Researcher: The target is an HK97 gp10 family phage protein from Hyphomicrobiales, or one domain of it: MSHLKALKLTSAVPFRASVDPVQRSREKMIAALSEQKQMAEAKIAGQAFTPTHIVRKKNAEGVRVEVEAPKRVRQGWFIDGNGKVFFAIRYAGKAIEFAKDKNAIEAGELSALPKIIDTLIEAVRAGELDAQLTAAAVERGKMLRRAG

The starting binder is a nanobody, numbered sequentially along its chain: QVQLVESGGGSVQAGGSLRLSCAASGYISSYYLIGWFRQAPGKEREGVAALGTISRAAYYADSVKGRFTVSLDNAKNTVYLQMNSLKPEDTALYYCAANRYYGGGYFGAGDFHYWGQGTQVTVSA

The predicted pose of the binder on its target:
């Protein structure tokens, strides 16, 4: 008697979302922009910005569990010597150039940031930053190969 | 305390259609990704579809592509799974799942941290 006949043999495959690299980079950028918007909104409202993420760590019994932990988010906006507010964002360790030689968006004041960030999210959805995202990912891949 | 409630399951004949609903507590945009999973008796839970609530991008398993469509109604805080051209092999308990934290581009069951109770779909030959 075959031991395999005692098993429920079947055809099955794991779930795999069909996500091309370009769409994946858009998802990452949109998530980063959403975090910047939340940070800006908290700052405008005079509230603390306390982002979290899920990490795996060992509990007191030595068992790995998933817990919510603080997340560090780098602030994208900055203020120049004249007090004007600008917005910039990084991807894959590289500052994004929104157009040739344009690394920032002039916001003027902090209160303008949420609408500017919403516009950027729409631009990413529309593919307007695909070239910049791809270039940053390629350059990151070169750095990792040299280090490794 | 995230709450996800599925509805819309039922019995249909092969070739029929059903629409599943997943109502989420709070604003749906506070969840980065909403996904649909299914589990047939004696089988592992498998992913069916997912929707980026902010990106508005939809993702499908190959077995349902062209037959199933995921969509979002922000006003009702609800994600839908429209299932057309149903087959007996689509028979399963269907779960809605969500994440609130982007974990890095992988859309498997392990990327989802909040789950509904499931709604049964039965497709007869």
């Amino acid at each position: 008697m075959s031991h395999l006949k005692a098993l429920k043999l079947t055809s099955a495959v794991p779930f795999r979302a069909s996500v091309d690299p370009v769409q994946r980079s858009r998802e990452k950028m949109i998530a980063a922009l959403s975090e910047q918007k939340q940070m800006a909104e908290a700052k405008i409202a005079g509230q603390a910005f306390t982002p979290t993420h899920i990490v795996r760590k060992k509990n007191a019994e030595g068992v790995r569990v998933e817990v919510e932990a603080p997340k560090r988010v780098r602030q994208g906006w900055f203020i120049d010597g004249n007090g004007k507010v600008f917005f910039a964002i990084r991807y894959a360790g590289k500052a994004i150039e929104f157009a040739k030689d344009k690394n920032a968006i002039e916001a003027g004041e902090l209160s303008a940031l949420p609408k500017i960030i919403d516009t950027l999210i729409e631009a990413v959805r529309a593919g307007e930053l695909d070239a910049q995202l791809t270039a940053a990912a390629v350059e990151r891949g070169k750095m990792l190969r040299r280090a490794g | 305390q995230v709450q996800l409630v599925e509805s819309g399951g039922g019995s249909v004949q092969a070739g029929g259609s059903l629409r599943l609903s997943c109502a989420a507590s709070g604003y749906i945009s506070s969840y980065y990704l909403i996904g649909w999973f299914r589990q047939a008796p004696g089988k592992e839970r498998e992913g069916v579809a997912a929707l980026g609530t902010i990106s508005r991008a939809a993702y499908y398993a190959d077995s349902v592509k062209g037959r199933f469509t995921v969509s979002l109604d922000n006003a009702k805080n609800t994600v839908y799974l429209q299932m057309n051209s149903l087959k007996p092999e689509d028979t399963a308990l269907y779960y809605c799942a969500a994440n609130r934290y982007y974990g890095g581009g992988y859309f498997g069951a392990g990327d989802f941290h909040y789950w509904g109770q499931g709604t049964q779909v039965t497709v007869s030959a």

Where does it sit?

Modeller: Its CDR loops cover a helical face of the target, including Gln23, Glu27, Ile30, Ala31 and Arg125, and reach Phe15, Val19 and a strand around Ile54. All structures and outcomes here are computed, not measured.

Researcher: What about Tyr102 to Phe with Gly110 to Arg, in CDR3?

Modeller: Tyr102 lies against target Glu27, Lys28 and Ala31, while Gly110 has no stable partner. The pair is predicted to be advantageous and becomes the baseline. Phe102 keeps Glu27 and Lys28, and Arg110 grazes Glu66. Shedding a hydroxyl or adding charge near an acid could each help.

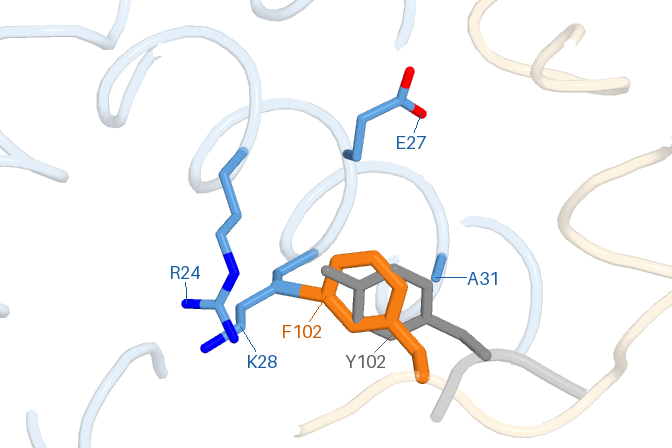
Tyr102 to Phe near target Glu27, Lys28 and Ala31, with the old side chain gray, the new orange and the target blue. Dashes in these pictures mark polar contacts in a single prediction; the discussion ignores those that don't recur across predictions.

Researcher: Tyr101 to Leu with Tyr114 to Thr, also in CDR3?

Modeller: Tyr101 rests on target Ile54, and Tyr114 brushes Glu68. The prediction is damaging. Leu101 hardly reaches Ile54, Thr114 loses contact, and the binder shifts, gaining a salt bridge to target Arg56 but losing hydrogen bonds to Gln23 and Arg24. Either mutation could be responsible.

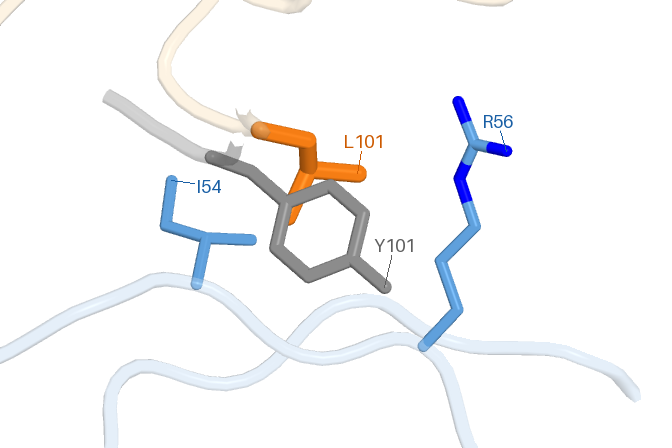
Tyr101 to Leu near target Ile54 and Arg56.

Researcher: Tyr101 to Arg with Phe107 to Leu?

Modeller: Tyr101 leans on target Ile54, and Phe107, in CDR3, covers Phe15 and Val19. This is predicted to be severely damaging. No reliable pose emerges, perhaps because both nonpolar contacts change at once.

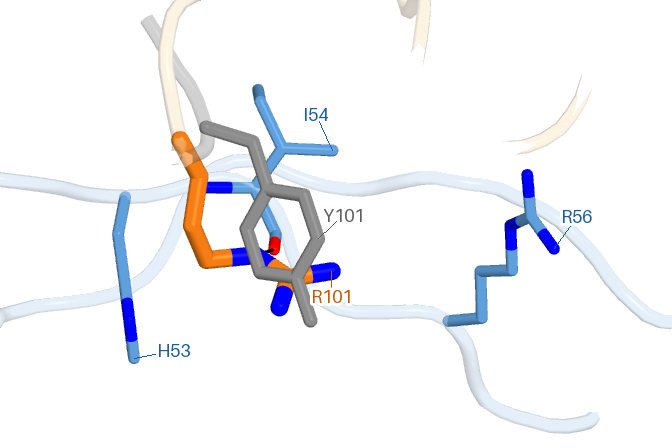
Tyr101 to Arg near target His53, Ile54 and Arg56.

Researcher: Ala57 to Arg, in CDR2, with Tyr101 to Leu?

Modeller: Ala57 skims target Gln23 and Glu27, and Tyr101 meets Ile54. The design is predicted to be very damaging, with no dependable placement. Arginine may be too bulky there, but its effect is not isolated.

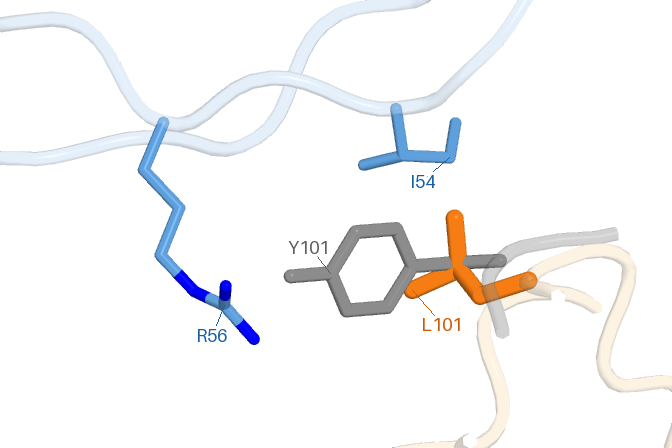
Tyr101 to Leu, laid onto the earlier pose, near target Ile54 and Arg56.

Researcher: Ser55 to Asp with Arg56 to Leu, in CDR2?

Modeller: Ser55 hydrogen-bonds to target Glu27 and, through backbone, to Arg125. Binder Arg56 lies against Arg125 despite their like charges. The predicted effect is severely damaging, leaving the pose uncertain. Aspartate might repel Glu27, outweighing any relief from removing the positive charge.

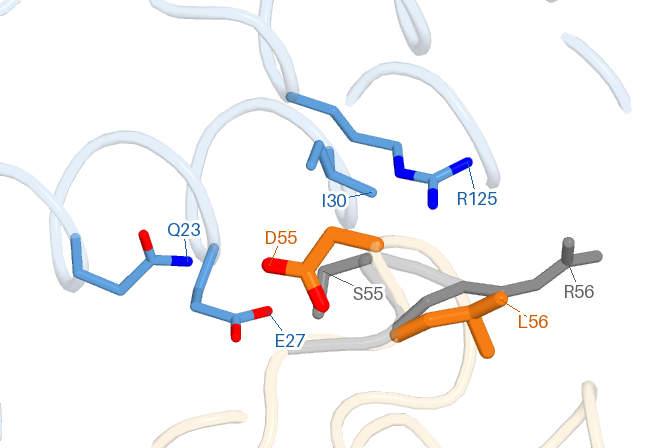
Ser55 to Asp and Arg56 to Leu, laid onto the earlier pose, near target Glu27 and Arg125.

Researcher: The binder's Ile54 to Tyr?

Modeller: This CDR2 residue nestles against target Ile30 and Ile121. Replacing it is predicted to be strongly damaging. Tyrosine instead touches Ser34 and hydrogen-bonds to Gln38 and, through backbone, Arg125. These apparently cannot replace a compact hydrophobic fit.

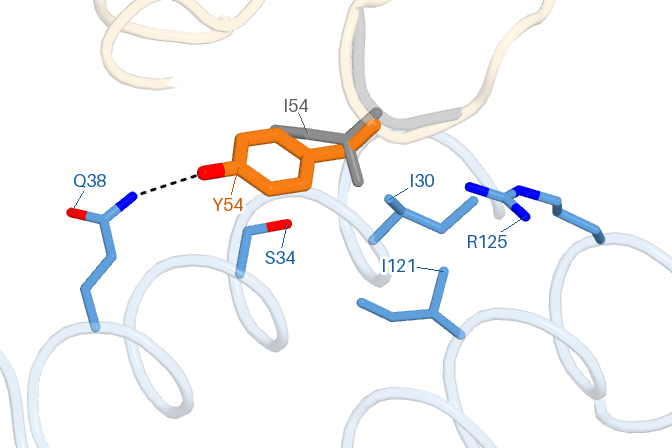
Ile54 to Tyr among target Ile30, Ser34, Gln38 and Ile121.

Researcher: Ser55 to Thr with Arg100 to Pro?

Modeller: Ser55 bonds to target Glu27 and Arg125, and Arg100, in CDR3, forms a salt bridge with Glu68. Together they are predicted to be very damaging, and no convincing complex forms. Threonine's methyl may crowd the site, or proline may distort the loop while removing the bridge.

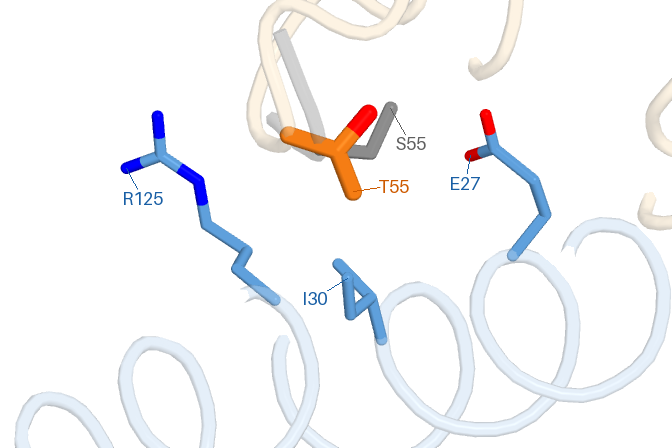
Ser55 to Thr, laid onto the earlier pose, near target Glu27, Ile30 and Arg125.

Researcher: His113 to Tyr, in CDR3?

Modeller: His113 sits on target Ile54. The mutation is predicted to be damaging. Tyrosine keeps Ile54 and adds Glu66, while binder Tyr106 leaves target Arg24. The contacts do not clearly explain the result.

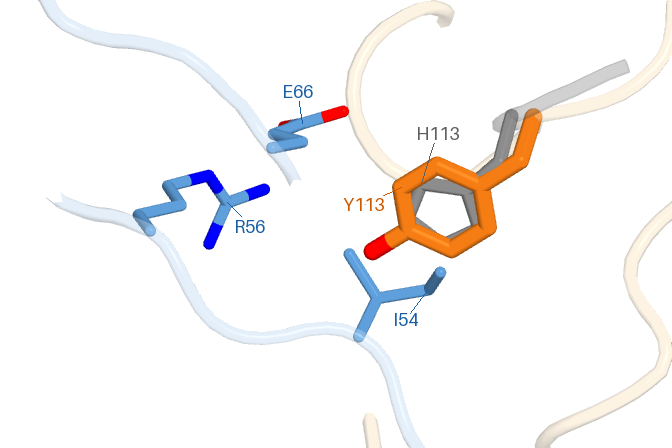
His113 to Tyr near target Ile54, Arg56 and Glu66.

Researcher: Tyr59 to Leu, in CDR2?

Modeller: Tyr59 both presses against and hydrogen-bonds to target Gln23 and Glu27. This mutation alone is predicted to be severely damaging. The pose becomes unreliable, probably because leucine offers neither the broad ring nor the hydroxyl.

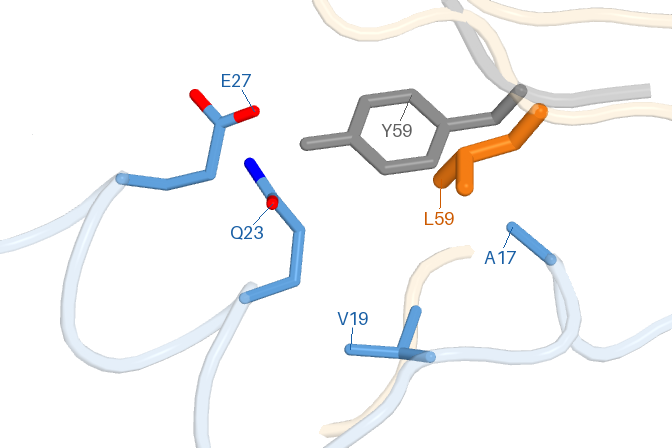
Tyr59 to Leu near target Val19, Gln23 and Glu27.

Researcher: Gly52 to Ser, in the same loop?

Modeller: Gly52 only grazes target Glu27. Serine is predicted to be strongly damaging. It hydrogen-bonds to Glu27, but the binder shifts, pulling its Tyr32 off Ala31 and its Phe107 off Val19. There may be no room for a side chain.

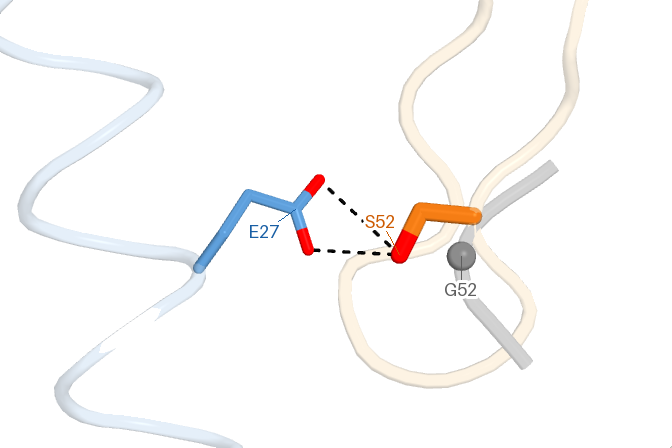
Gly52 to Ser beside target Glu27.

Researcher: Tyr106 to Gly, in CDR3?

Modeller: Tyr106 lies on target Val19 and Arg24. Removing its ring is predicted to be advantageous, and this becomes the baseline. Gly106 scarcely touches Arg24, but binder Phe107 now packs there, and the backbone hydrogen bond to Arg24 passes from Gly104 to Gly105. Glycine plausibly lets the loop settle better.

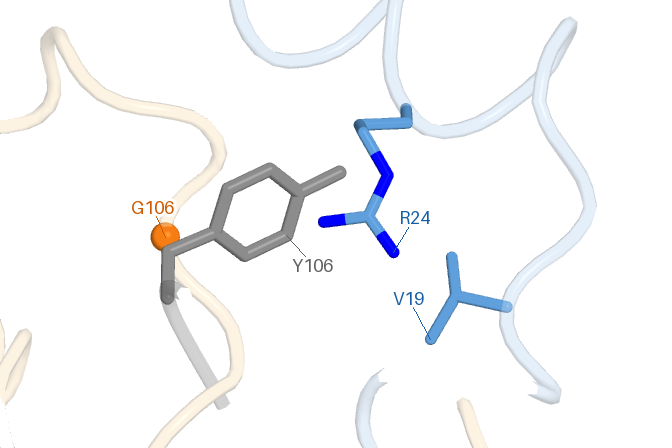
Tyr106 to Gly near target Val19 and Arg24.

Researcher: Tyr32 to Phe, in CDR1, with Phe107 to Met?

Modeller: Tyr32 touches target Ala31, and Phe107 spans Phe15, Arg16, Val19 and Arg24. The prediction is severely damaging. Phe32 keeps Ala31, whereas Met107 loses both arginines. That suggests the flat ring at 107 matters, though the lost hydroxyl at 32 may contribute.

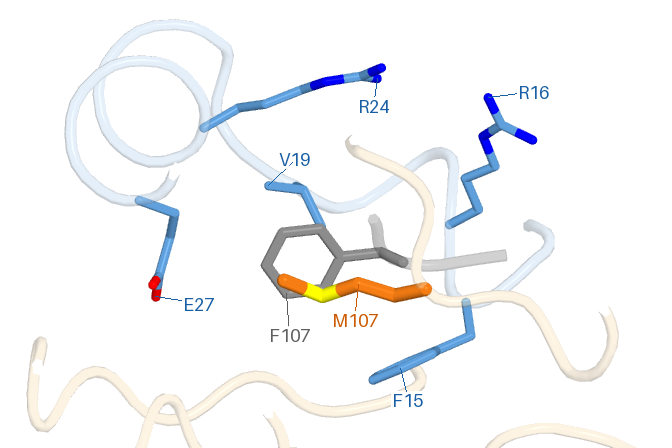
Phe107 to Met among target Phe15, Arg16, Val19 and Arg24.

Researcher: Ala57 to Ile with Tyr101 to Phe?

Modeller: Ala57 brushes target Gln23 and Glu27. Tyr101 now lies along Thr52, His53 and Ile54, hydrogen-bonding to Thr52 and Glu68. The pair is predicted to be very damaging. Phe101 keeps the packing without those bonds, Ile57 presses on Gln23, and binder Arg56 stops packing against target Arg125. Lost bonds or added bulk could explain it.

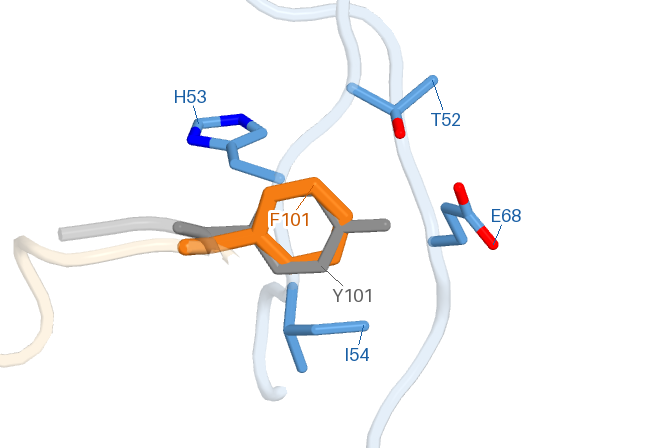
Tyr101 to Phe near target Thr52, His53, Ile54 and Glu68.

Researcher: Tyr32 to Gln with Tyr101 to Leu?

Modeller: Tyr32 meets target Ala31, while Tyr101 holds the Thr52 to Ile54 strand and Glu68. This design is predicted to be advantageous and becomes the baseline. Gln32 keeps Ala31, and Leu101 moves to the helix at Ala31, Ser34 and Glu35. Binder Phe102 leaves Glu27 and Lys28 for a site around Phe49. That repacking may explain the gain, but the earlier Leu101 designs suffered, so its value seems to depend on context.

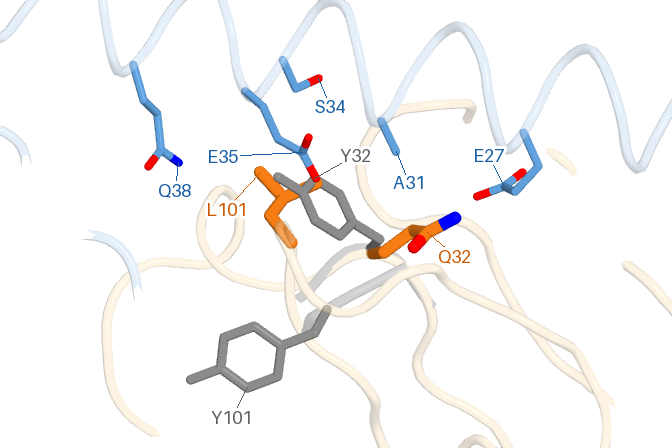
Tyr101 to Leu and Tyr32 to Gln, with the old binder laid onto the new pose, near target Ala31, Ser34 and Glu35.

Researcher: Phe102 back to Tyr?

Modeller: Phe102 contacts target Glu35, Gln38, Phe49, Pro51 and Val73, with a backbone hydrogen bond to Glu35. Restoring the hydroxyl is predicted to be damaging. Tyrosine touches Glu35 and Lys71 and hydrogen-bonds to Gln38, but loses Phe49, Pro51 and Val73. That nonpolar patch probably disfavors a polar tip.

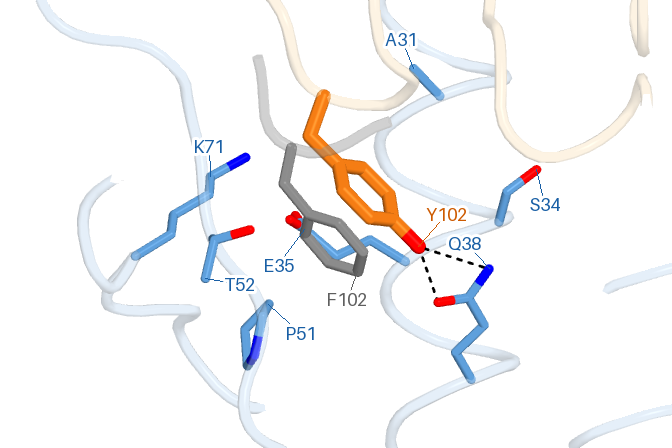
Phe102 to Tyr near target Glu35, Gln38, Pro51 and Lys71.

Researcher: Leu101 to Tyr together with Phe102 to Tyr?

Modeller: Leu101 rests on target Ala31, Ser34 and Glu35, and Phe102 fills the nonpolar patch. The double reversal is predicted to be damaging. Tyr101 finds no lasting partner, and Tyr102 keeps to Glu35 and Lys71. The tyrosines seem ill suited to this arrangement of the loop.

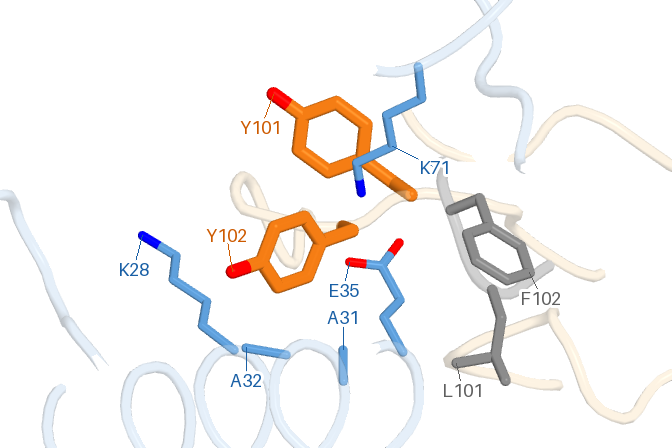
Leu101 to Tyr and Phe102 to Tyr, with the old binder laid onto the new pose, near target Ala31, Glu35 and Lys71.

Researcher: Which design comes out best overall?

Modeller: The baseline carrying Gln32, Leu101, Phe102, Gly106 and Arg110 is predicted to be far better than the start, with a confidently modelled interface: QVQLVESGGGSVQAGGSLRLSCAASGYISSYQLIGWFRQAPGKEREGVAALGTISRAAYYADSVKGRFTVSLDNAKNTVYLQMNSLKPEDTALYYCAANRLFGGGGFGARDFHYWGQGTQVTVSA

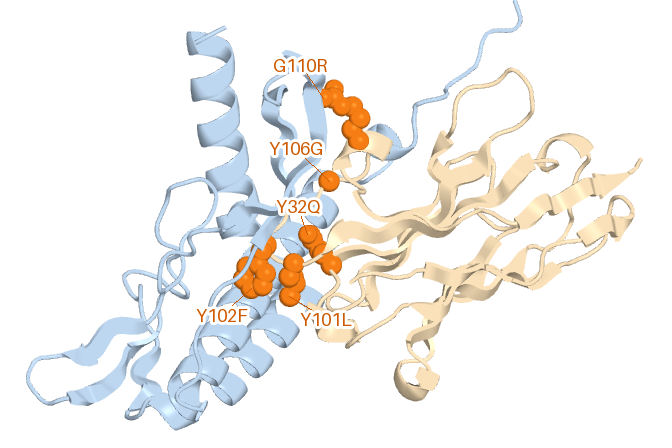
The final complex, with the target pale blue, the binder pale orange and the changed side chains as orange spheres.

Researcher: What does this target want from a binder?

Modeller: In CDR2, the predictions favor compact, hydrophobic Ile54 against target Ile30 and Ile121, with Tyr59 and, less certainly, Ser55 hydrogen-bonding to Glu27. In CDR3, they favor Phe102 on target Phe49, Pro51 and Val73, Phe107 across Phe15, Val19 and Arg24, and glycine at 106. Leu101 suits the target helix in the one combination that includes Gln32.

They disfavor serine in place of Gly52, leucine at 59, and tyrosine at binder positions 54, 102 or 113. Bulk at 57 is suspect, though never isolated. A new hydrogen bond is not expected to pay when it costs existing packing.